Tuning a nanobody against an FHA domain-containing protein

A lone tryptophan, set in a loop, is the most distinctive residue of this site on the FHA domain-containing protein from Sessilibacter corallicola. The site also takes in strands bearing phenylalanines and a polar, threonine-rich loop. Every structure here is a model, and the effects on binding are computed from those models rather than measured.

The target, possibly one domain of the full protein: MTVPSVKENLSQWSLVANDSWIKGQRFQLAKGAQTIGRSTDATLTFPSKHLSRLHAEITVSEDFLFVTDLKSANGTFVNGKLINSAKIKPGDHIRFDQFSFVVEGPQNHA

The starting nanobody: QVQLVESGGGLVQAGGSLRLSCAASGSISNVLQMGWYRQAPGKQRELVAAIFLGGNIIYADSVKGRFTLSRDNAKNTVYLQMNSLKPEDTAVYYCNVKTRGKYWGQGTQVTVSS

The two are predicted to dock like this:
Amino acid sequence: MTVPSVKENLSQWSLVANDSWIKGQRFQLAKGAQTIGRSTDATLTFPSKHLSRLHAEITVSEDFLFVTDLKSANGTFVNGKLINSAKIKPGDHIRFDQFSFVVEGPQNHA
Amino acid sequence: QVQLVESGGGLVQAGGSLRLSCAASGSISNVLQMGWYRQAPGKQRELVAAIFLGGNIIYADSVKGRFTLSRDNAKNTVYLQMNSLKPEDTAVYYCNVKTRGKYWGQGTQVTVSS
Repeated sequence: MTVPSVKENLSQWSLVANDSWIKGQRFQLAKGAQTIGRSTDATLTFPSKHLSRLHAEITVSEDFLFVTDLKSANGTFVNGKLINSAKIKPGDHIRFDQFSFVVEGPQNHA
Repeated sequence: QVQLVESGGGLVQAGGSLRLSCAASGSISNVLQMGWYRQAPGKQRELVAAIFLGGNIIYADSVKGRFTLSRDNAKNTVYLQMNSLKPEDTAVYYCNVKTRGKYWGQGTQVTVSS
């Protein structure tokens, strides 16, 4: 049972915050492209001074998640490595400057 | 199309309370983020509080513990309860809904006198 607006193009991917400010909060991602940043123009706007105005783009499908750095001031890191673009697996750590998350996603085995 | 109508702003003394409402008209689907931003004179518009896909809510540090965002899905309405208001909270408050598009209300003035 759901209200009609609950079908918000949900995916099985989520970001779980590691930042002490919102540690443990789970942010479910929609399918498609979403931007993370401090700006009102970002899709996922967080009021964190660690984020560039438009920091990174997160592209989500059923089977994959890509993160692409949008020329952020202090970089985007996956499992501690600075990246320009990366394919993400469940359990990976993504950090936007000092604002960090653990990724949850589909747990299927081939 | 979505139209956003804010209400509840006004003049209030420091320590007082106001409740802002944002009613959305038209069809709302695929909401990615919904909430309130504010802009003080000479400053950039900043996030105050937002509800994300899946229901969790984020607040700016400057308002944590004083402001409460809530949503009434049946009425397509979000509310911002503002308690313990300070002169620094003086700003135009804007409702925002992010879907495939980005929708803004016209703003409602909140003025907090000392």

Numbering is sequential along each chain and follows no antibody scheme. Each trial is made on the best design so far, which I call the reference.

Trial 1 is Lys98His in CDR3. The lysine packs against target Thr43 and hydrogen-bonds to Thr45 and the backbone of Thr40 and Ala42. Bearing this swap, the binder is predicted to bind far less strongly. No reliable bound arrangement emerges. Histidine is shorter and mostly uncharged, so it probably cannot replace an ammonium group reaching into this polar loop.

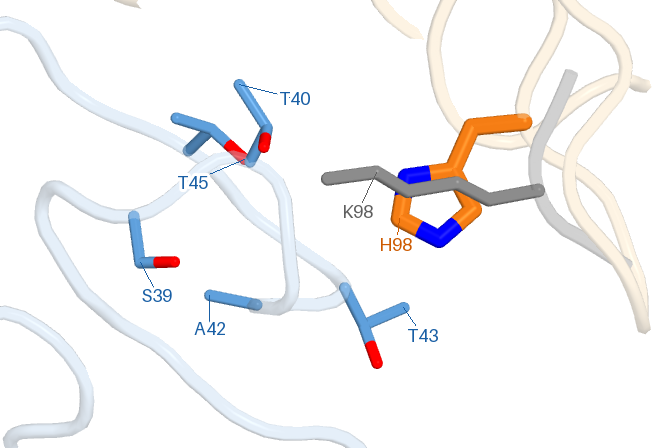
Lys98His beside target Thr40, Ala42, Thr43 and Thr45, with the old side chain gray, the new one orange and target residues blue. These views use one predicted model apiece and draw its polar contacts as dashes; the discussion ignores those that don't recur across predictions.

Trial 2 is Leu32Pro in CDR1, where the leucine rests against target Thr43. As a variant of the reference, it is a stronger binder in the model, and it is carried forward. Proline keeps the Thr43 contact, while binder Ile58 loses target Pro47. The contacts do not explain the gain, though proline may stiffen the loop in a useful shape.

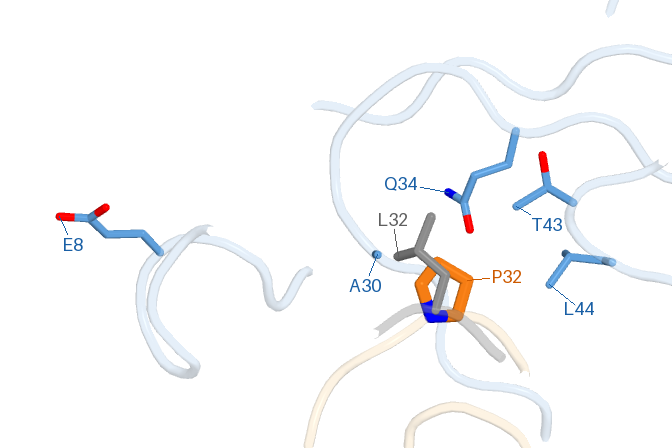
Leu32Pro near target Thr43 and Leu44.

Trial 3 is Gln33Asn in CDR1. The glutamine lies against target Thr45 and hydrogen-bonds to its backbone. For this variant, predicted binding strength shrinks sharply. Asparagine only grazes target Thr43, and binder Pro32 and Leu47 lose their packing on Thr43 and Thr45, respectively. The same amide on a shorter stem apparently cannot reach the strand.

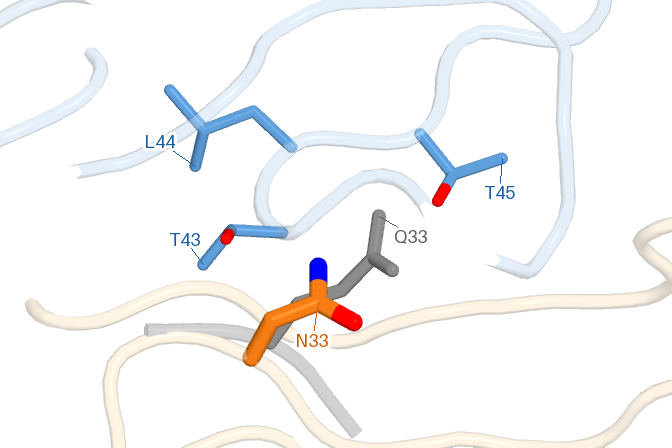
Gln33Asn with target Thr43, Leu44 and Thr45.

Trial 4 evaluates Phe52Leu in CDR2, where the ring sits against target Phe27, Leu44 and Phe46. This binder is expected to bind much more weakly than the reference. It cannot be placed on the target with confidence, which suggests that this patch needs a broad, flat ring as well as hydrophobicity.

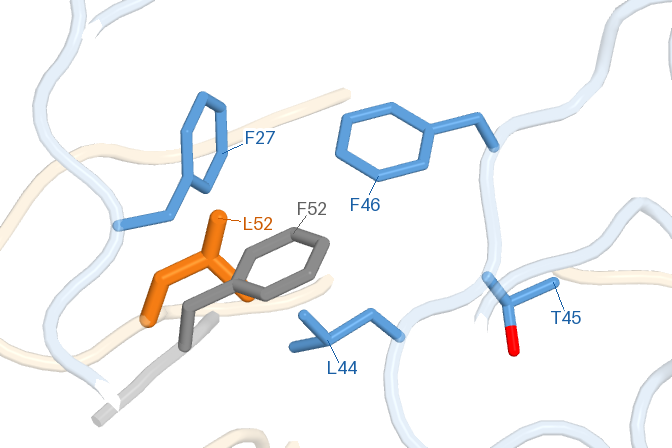
Phe52Leu with target Phe27, Leu44 and Phe46.

Trial 5, Phe52His, changes the same ring on the same nonpolar patch. If we introduce it, the model shows much looser binding. Histidine retains only target Phe27, and binder Leu47 loses Thr45, although binder Asn56 and Lys64 gain packing on Gln25 and Trp21. A smaller, polar ring probably covers the patch poorly.

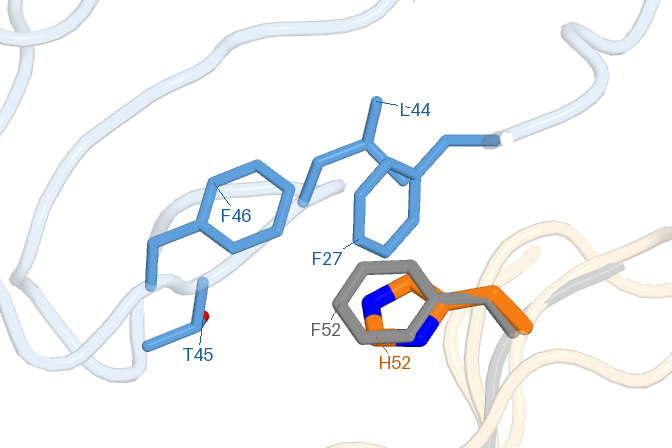
Phe52His beside target Phe27, Leu44 and Phe46.

Trial 6, Phe52Tyr, adds a hydroxyl to the ring that touches target Phe27, Leu44 and Phe46. The modelled interface is plausibly less stable. Tyrosine keeps the phenylalanines and hydrogen-bonds to the target Thr45 backbone, but loses Leu44. Elsewhere, binder Gln44 bonds to target Arg53 and binder Ile58 regains Pro47. These additions may not repay the cost of putting a hydroxyl in nonpolar surroundings.

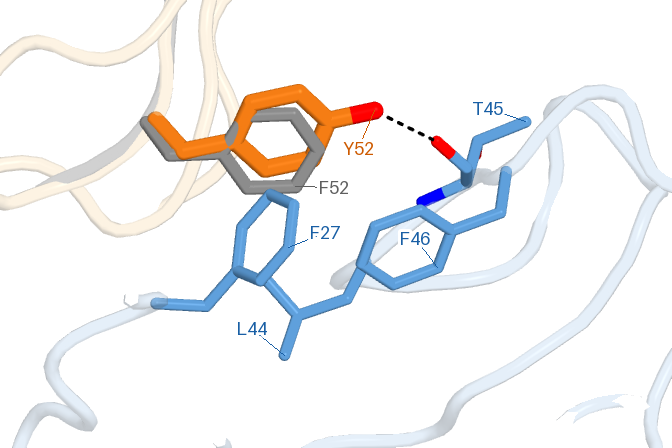
Phe52Tyr with target Phe27, Leu44, Thr45 and Phe46.

Trial 7 is Phe52Arg, again replacing the ring on the target's hydrophobic patch. With this swap, the binder is predicted to bind far less strongly. The model finds no dependable placement, likely because a flexible, charged side chain is a poor match for leucine and phenylalanine.

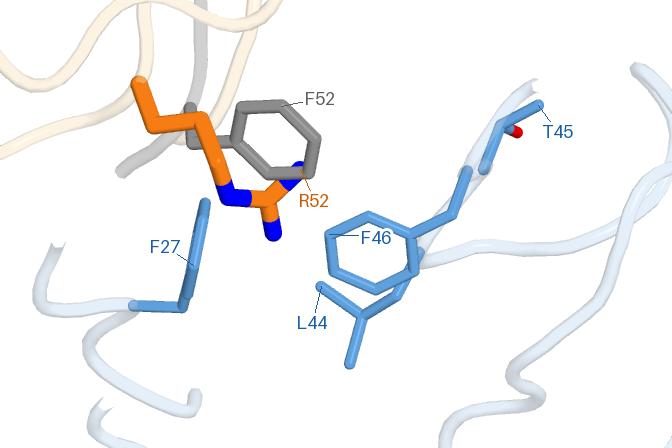
Phe52Arg near target Phe27, Leu44 and Phe46.

Trial 8 is Asn56Ser in CDR2. The asparagine hydrogen-bonds to target Gln25 and leans on Phe27. This variant is a stronger predicted binder and becomes the reference, now carrying Leu32Pro/Asn56Ser. Serine keeps Phe27 but trades the Gln25 bond for one to the target Arg26 backbone. A short side chain bonded to backbone may make the steadier link.

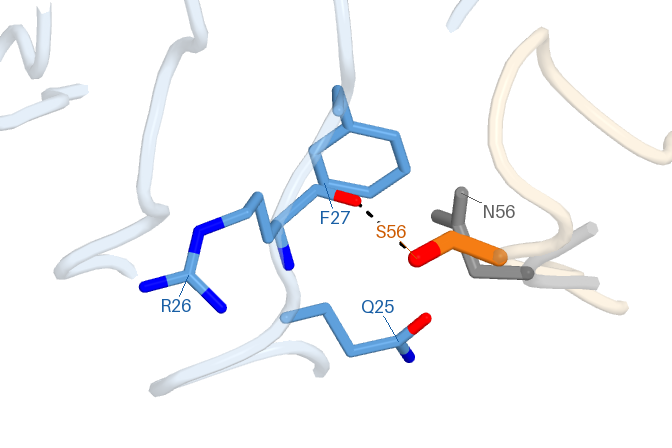
Asn56Ser with target Gln25, Arg26 and Phe27.

Trial 9 is Pro32Asn, replacing the CDR1 proline that touches target Thr43. Computed binding strength falls steeply. Asparagine still meets Thr43 and binder Ile58 picks up Pro47, but binder Asn30 and Leu47 lose target Val6 and Thr45. With leucine, proline and asparagine all reaching Thr43, the difference probably lies in loop shape or polarity.

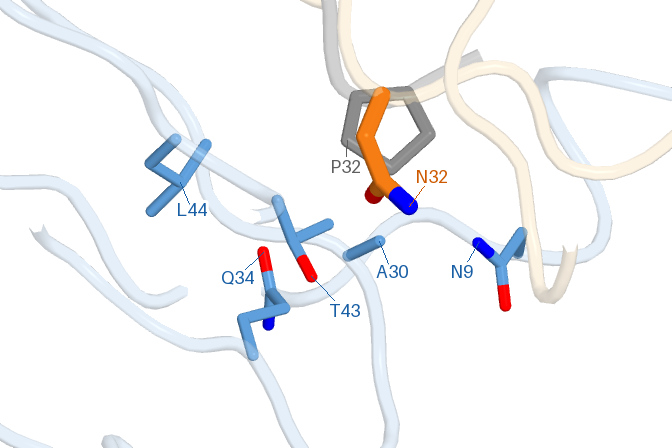
Pro32Asn near target Thr43 and Leu44.

Trial 10 evaluates Leu53Met in CDR2, where leucine contacts target Leu10, Gln28 and Ala30. This binder is predicted to bind about as strongly as the reference, so leucine stays. Methionine touches the same residues, and the backbone of binder Ile57 gains a hydrogen bond to target Gln25. A similarly sized nonpolar side chain seems to serve equally well.

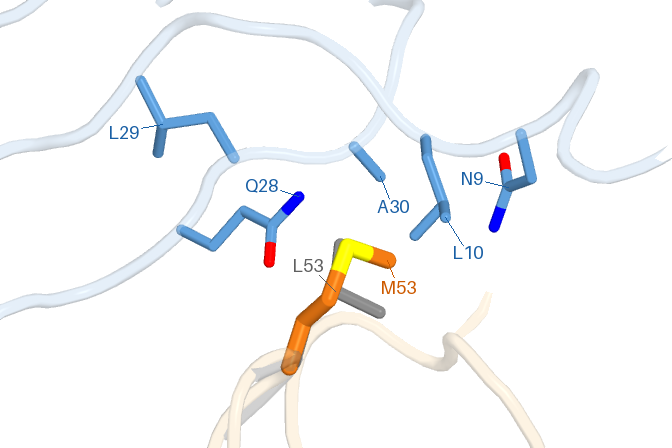
Leu53Met with target Leu10, Gln28 and Ala30.

Trial 11 repeats Phe52Tyr with binder Ser56 now in place, the phenylalanine still meeting target Phe27, Leu44 and Phe46. If we introduce it, we see looser predicted binding. Tyrosine again exchanges Leu44 for a bond to the Thr45 backbone. Binder Asn30, Leu53 and Ile58 add contacts with target Leu10, Gln28 and Ile22, yet the hydroxyl still appears to cost more than it returns.

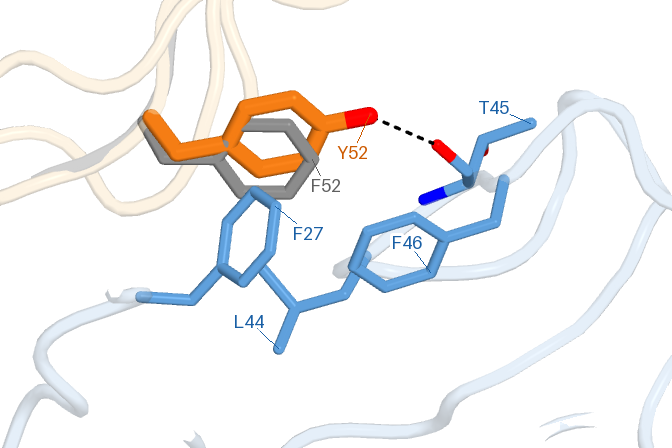
Phe52Tyr beside target Phe27, Leu44, Thr45 and Phe46.

Trial 12 is Leu53Glu, at the leucine lying against target Leu10, Gln28 and Ala30. The modelled interface is plausibly far less stable. Glutamate touches target Val6 and Leu10 but leaves Gln28 and Ala30, and contacts shift around binder Asn30, Ile57 and Ile58. Since methionine is tolerated, the likely problem is charge in a largely nonpolar spot.

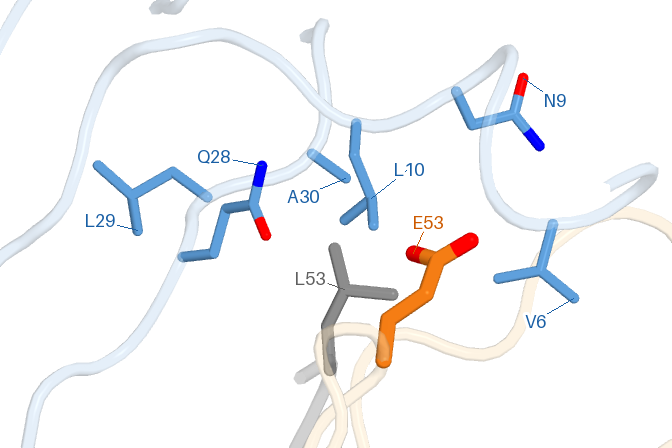
Leu53Glu with target Val6, Leu10, Gln28 and Ala30.

Trial 13 is Ile28Pro/Tyr59Trp. Binder Ile28 in CDR1 has no lasting target contact, and Tyr59 in CDR2 just brushes target Trp21. Bearing both swaps, the binder is expected to bind much less strongly. Neither position changes its contacts. However, binder Tyr37 and Leu47 stop packing against target Thr45 and Asn30 loses Val6, while binder Leu53 and Ile58 gain contacts. The harm looks indirect and cannot be assigned to either swap.

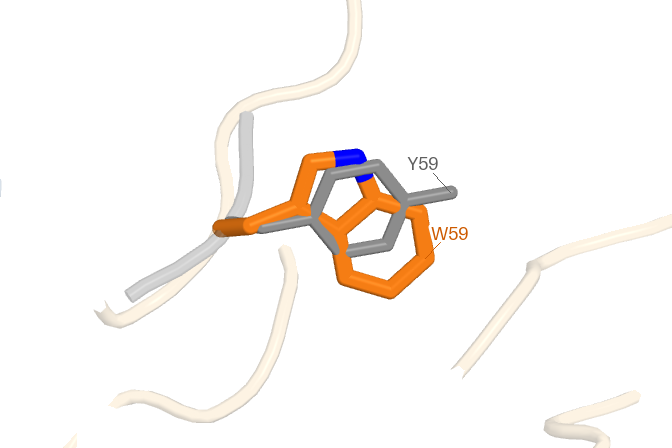
Tyr59Trp, with no target residue near enough to draw.

Trial 14 is Gly54Asn/Lys102Gly. Gly54 in CDR2 grazes target Gln28, while Lys102 in CDR3 lies against target Asp41 and Ala42 and bonds to the Asp41 backbone. This variant is about an equally effective binder in the model and is not kept. Asn54 packs against Gln28 and hydrogen-bonds to the target backbone at Arg26 and Gln28, whereas Gly102 loses the lysine's contacts. A gain and a loss may be cancelling.

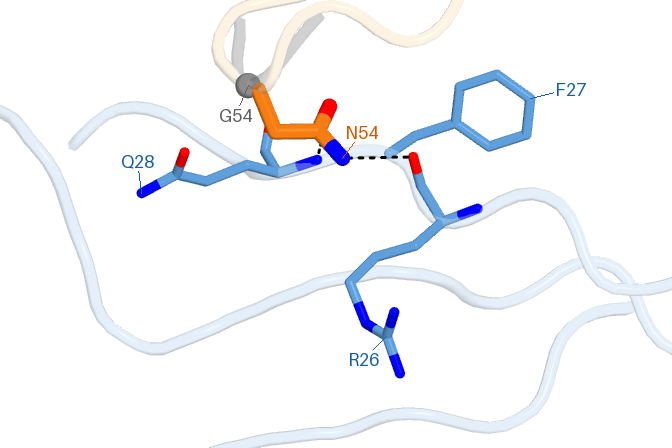
Gly54Asn with target Arg26, Phe27 and Gln28.

Trial 15 is Val31Ala in CDR1, where valine touches target Val3. Predicted binding strength persists, and the reference is unchanged. Alanine has no steady partner, binder Asn30 moves from target Val6 to Asn9, and binder Ile57 bonds to Gln25. The Val3 contact seems dispensable.

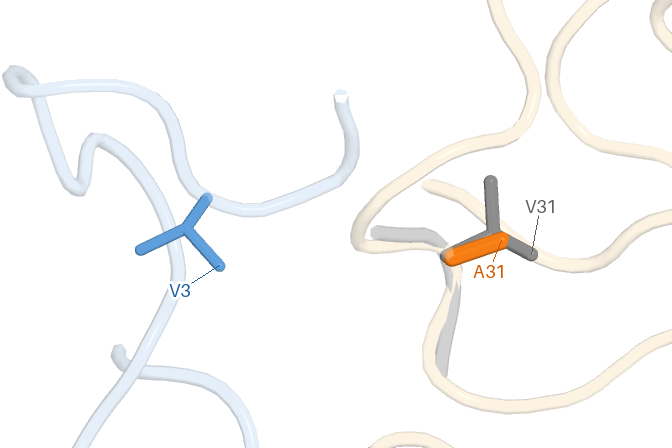
Val31Ala near target Val3.

Trial 16 evaluates Leu53Ser/Gly54Ala in CDR2. The leucine contacts target Leu10, Gln28 and Ala30, and the glycine skims Gln28. This binder is computed to bind far more weakly than the reference. Both new residues make only glancing contact, and the binder shifts, bringing its Val2 and Pro32 against target Val6 and Glu8. Lost nonpolar bulk is a reasonable explanation, but the swaps are not tested separately.

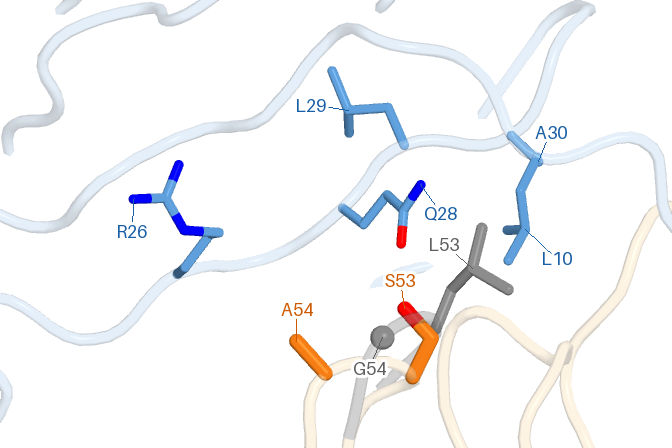
Leu53Ser/Gly54Ala with target Leu10, Arg26, Gln28 and Ala30.

Trial 17 is Tyr103Phe, at a CDR3 position with no consistent target contact. If we introduce it, predicted binding holds steady, and tyrosine stays. Phenylalanine finds no partner either, so the hydroxyl probably matters little. Binder Asn30 loses target Val6 at no evident cost.

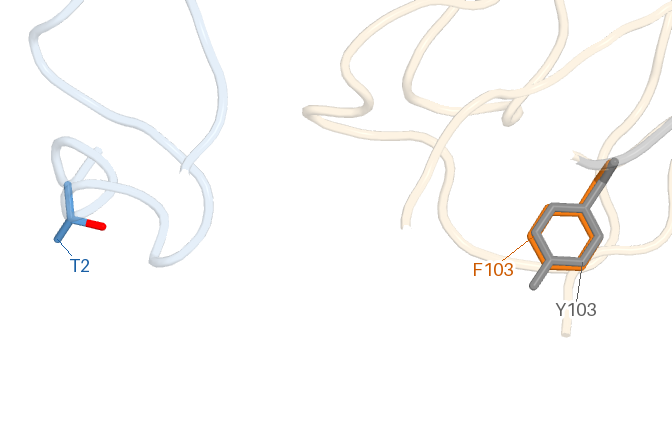
Tyr103Phe near target Thr2.

Trial 18 is Ser27Asn in CDR1, where serine lightly touches target Val3. The modelled interface is plausibly as stable as before, and the swap is not retained. Asparagine merely brushes target Met1 and Val6, which suggests a peripheral position.

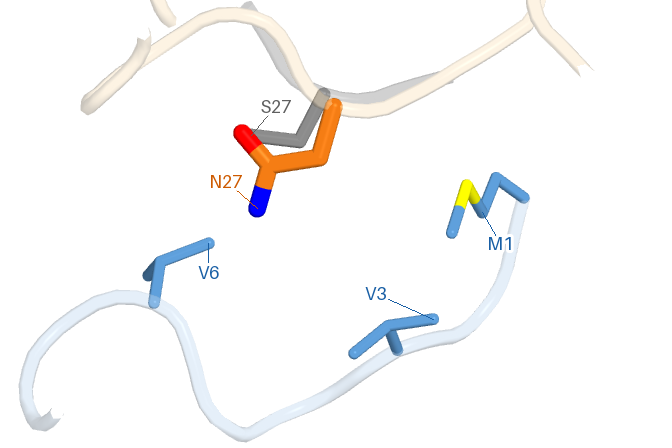
Ser27Asn with target Met1, Val3 and Val6.

Trial 19 is Val31Ala/Gly54Asn, replacing the CDR1 valine on target Val3 and the CDR2 glycine that grazes target Gln28. Bearing this pair, the binder is predicted to bind more strongly, and it becomes the reference. Ala31 gives up Val3, while Asn54 again rests on Gln28 and bonds to the Arg26 and Gln28 backbone. Binder Gln33 adds packing on target Leu44, and the Ile57 backbone bonds to target Gln25. Val31Ala alone is neutral, so Asn54 probably supplies the gain now that Lys102 is present, though it may need Ala31 alongside it.

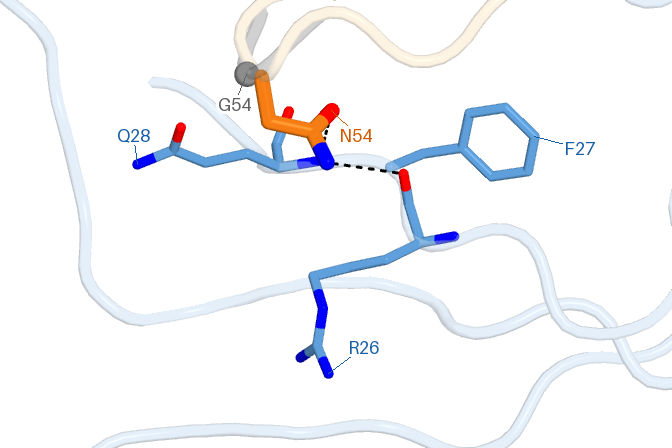
Gly54Asn beside target Arg26, Phe27 and Gln28.

The best design overall is Val31Ala/Leu32Pro/Gly54Asn/Asn56Ser. Its interface is modelled with confidence, and it is predicted to bind far better than the starting nanobody.

Its sequence: QVQLVESGGGLVQAGGSLRLSCAASGSISNAPQMGWYRQAPGKQRELVAAIFLNGSIIYADSVKGRFTLSRDNAKNTVYLQMNSLKPEDTAVYYCNVKTRGKYWGQGTQVTVSS

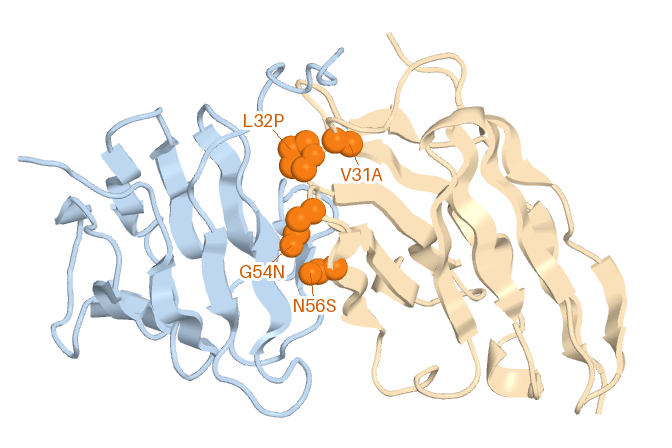
The whole final complex, with the target pale blue, the binder pale orange and the side chains that differ from the start as orange spheres.

For this target, the predictions favor a nonpolar center flanked by hydrogen bonds to target backbone. Binder position 52 does best as phenylalanine, covering target Phe27, Leu44 and Phe46, with binder Ile58 beside it on Trp21, Phe27 and Phe46. Position 53 suits a sizeable nonpolar residue, leucine or methionine. Small polar side chains, Asn54 and Ser56, engage the backbone of the target strand at Arg26 and Gln28.

Along target Thr40 to Thr45, the predictions favor long hydrogen-bonding side chains at binder Gln33 and Lys98, plus proline at 32. Binder Lys102 and framework residues Tyr37, Arg45, Leu47 and Trp104 also contact this stretch, though none is tested alone. Single swaps at binder positions 27, 31 and 103 make little difference.

The predictions argue against charge at binder 52 or 53, a smaller or more polar replacement for Phe52, asparagine at 32, and shortening Gln33 or Lys98. They favor adding a hydrogen bond only where the nonpolar packing survives it.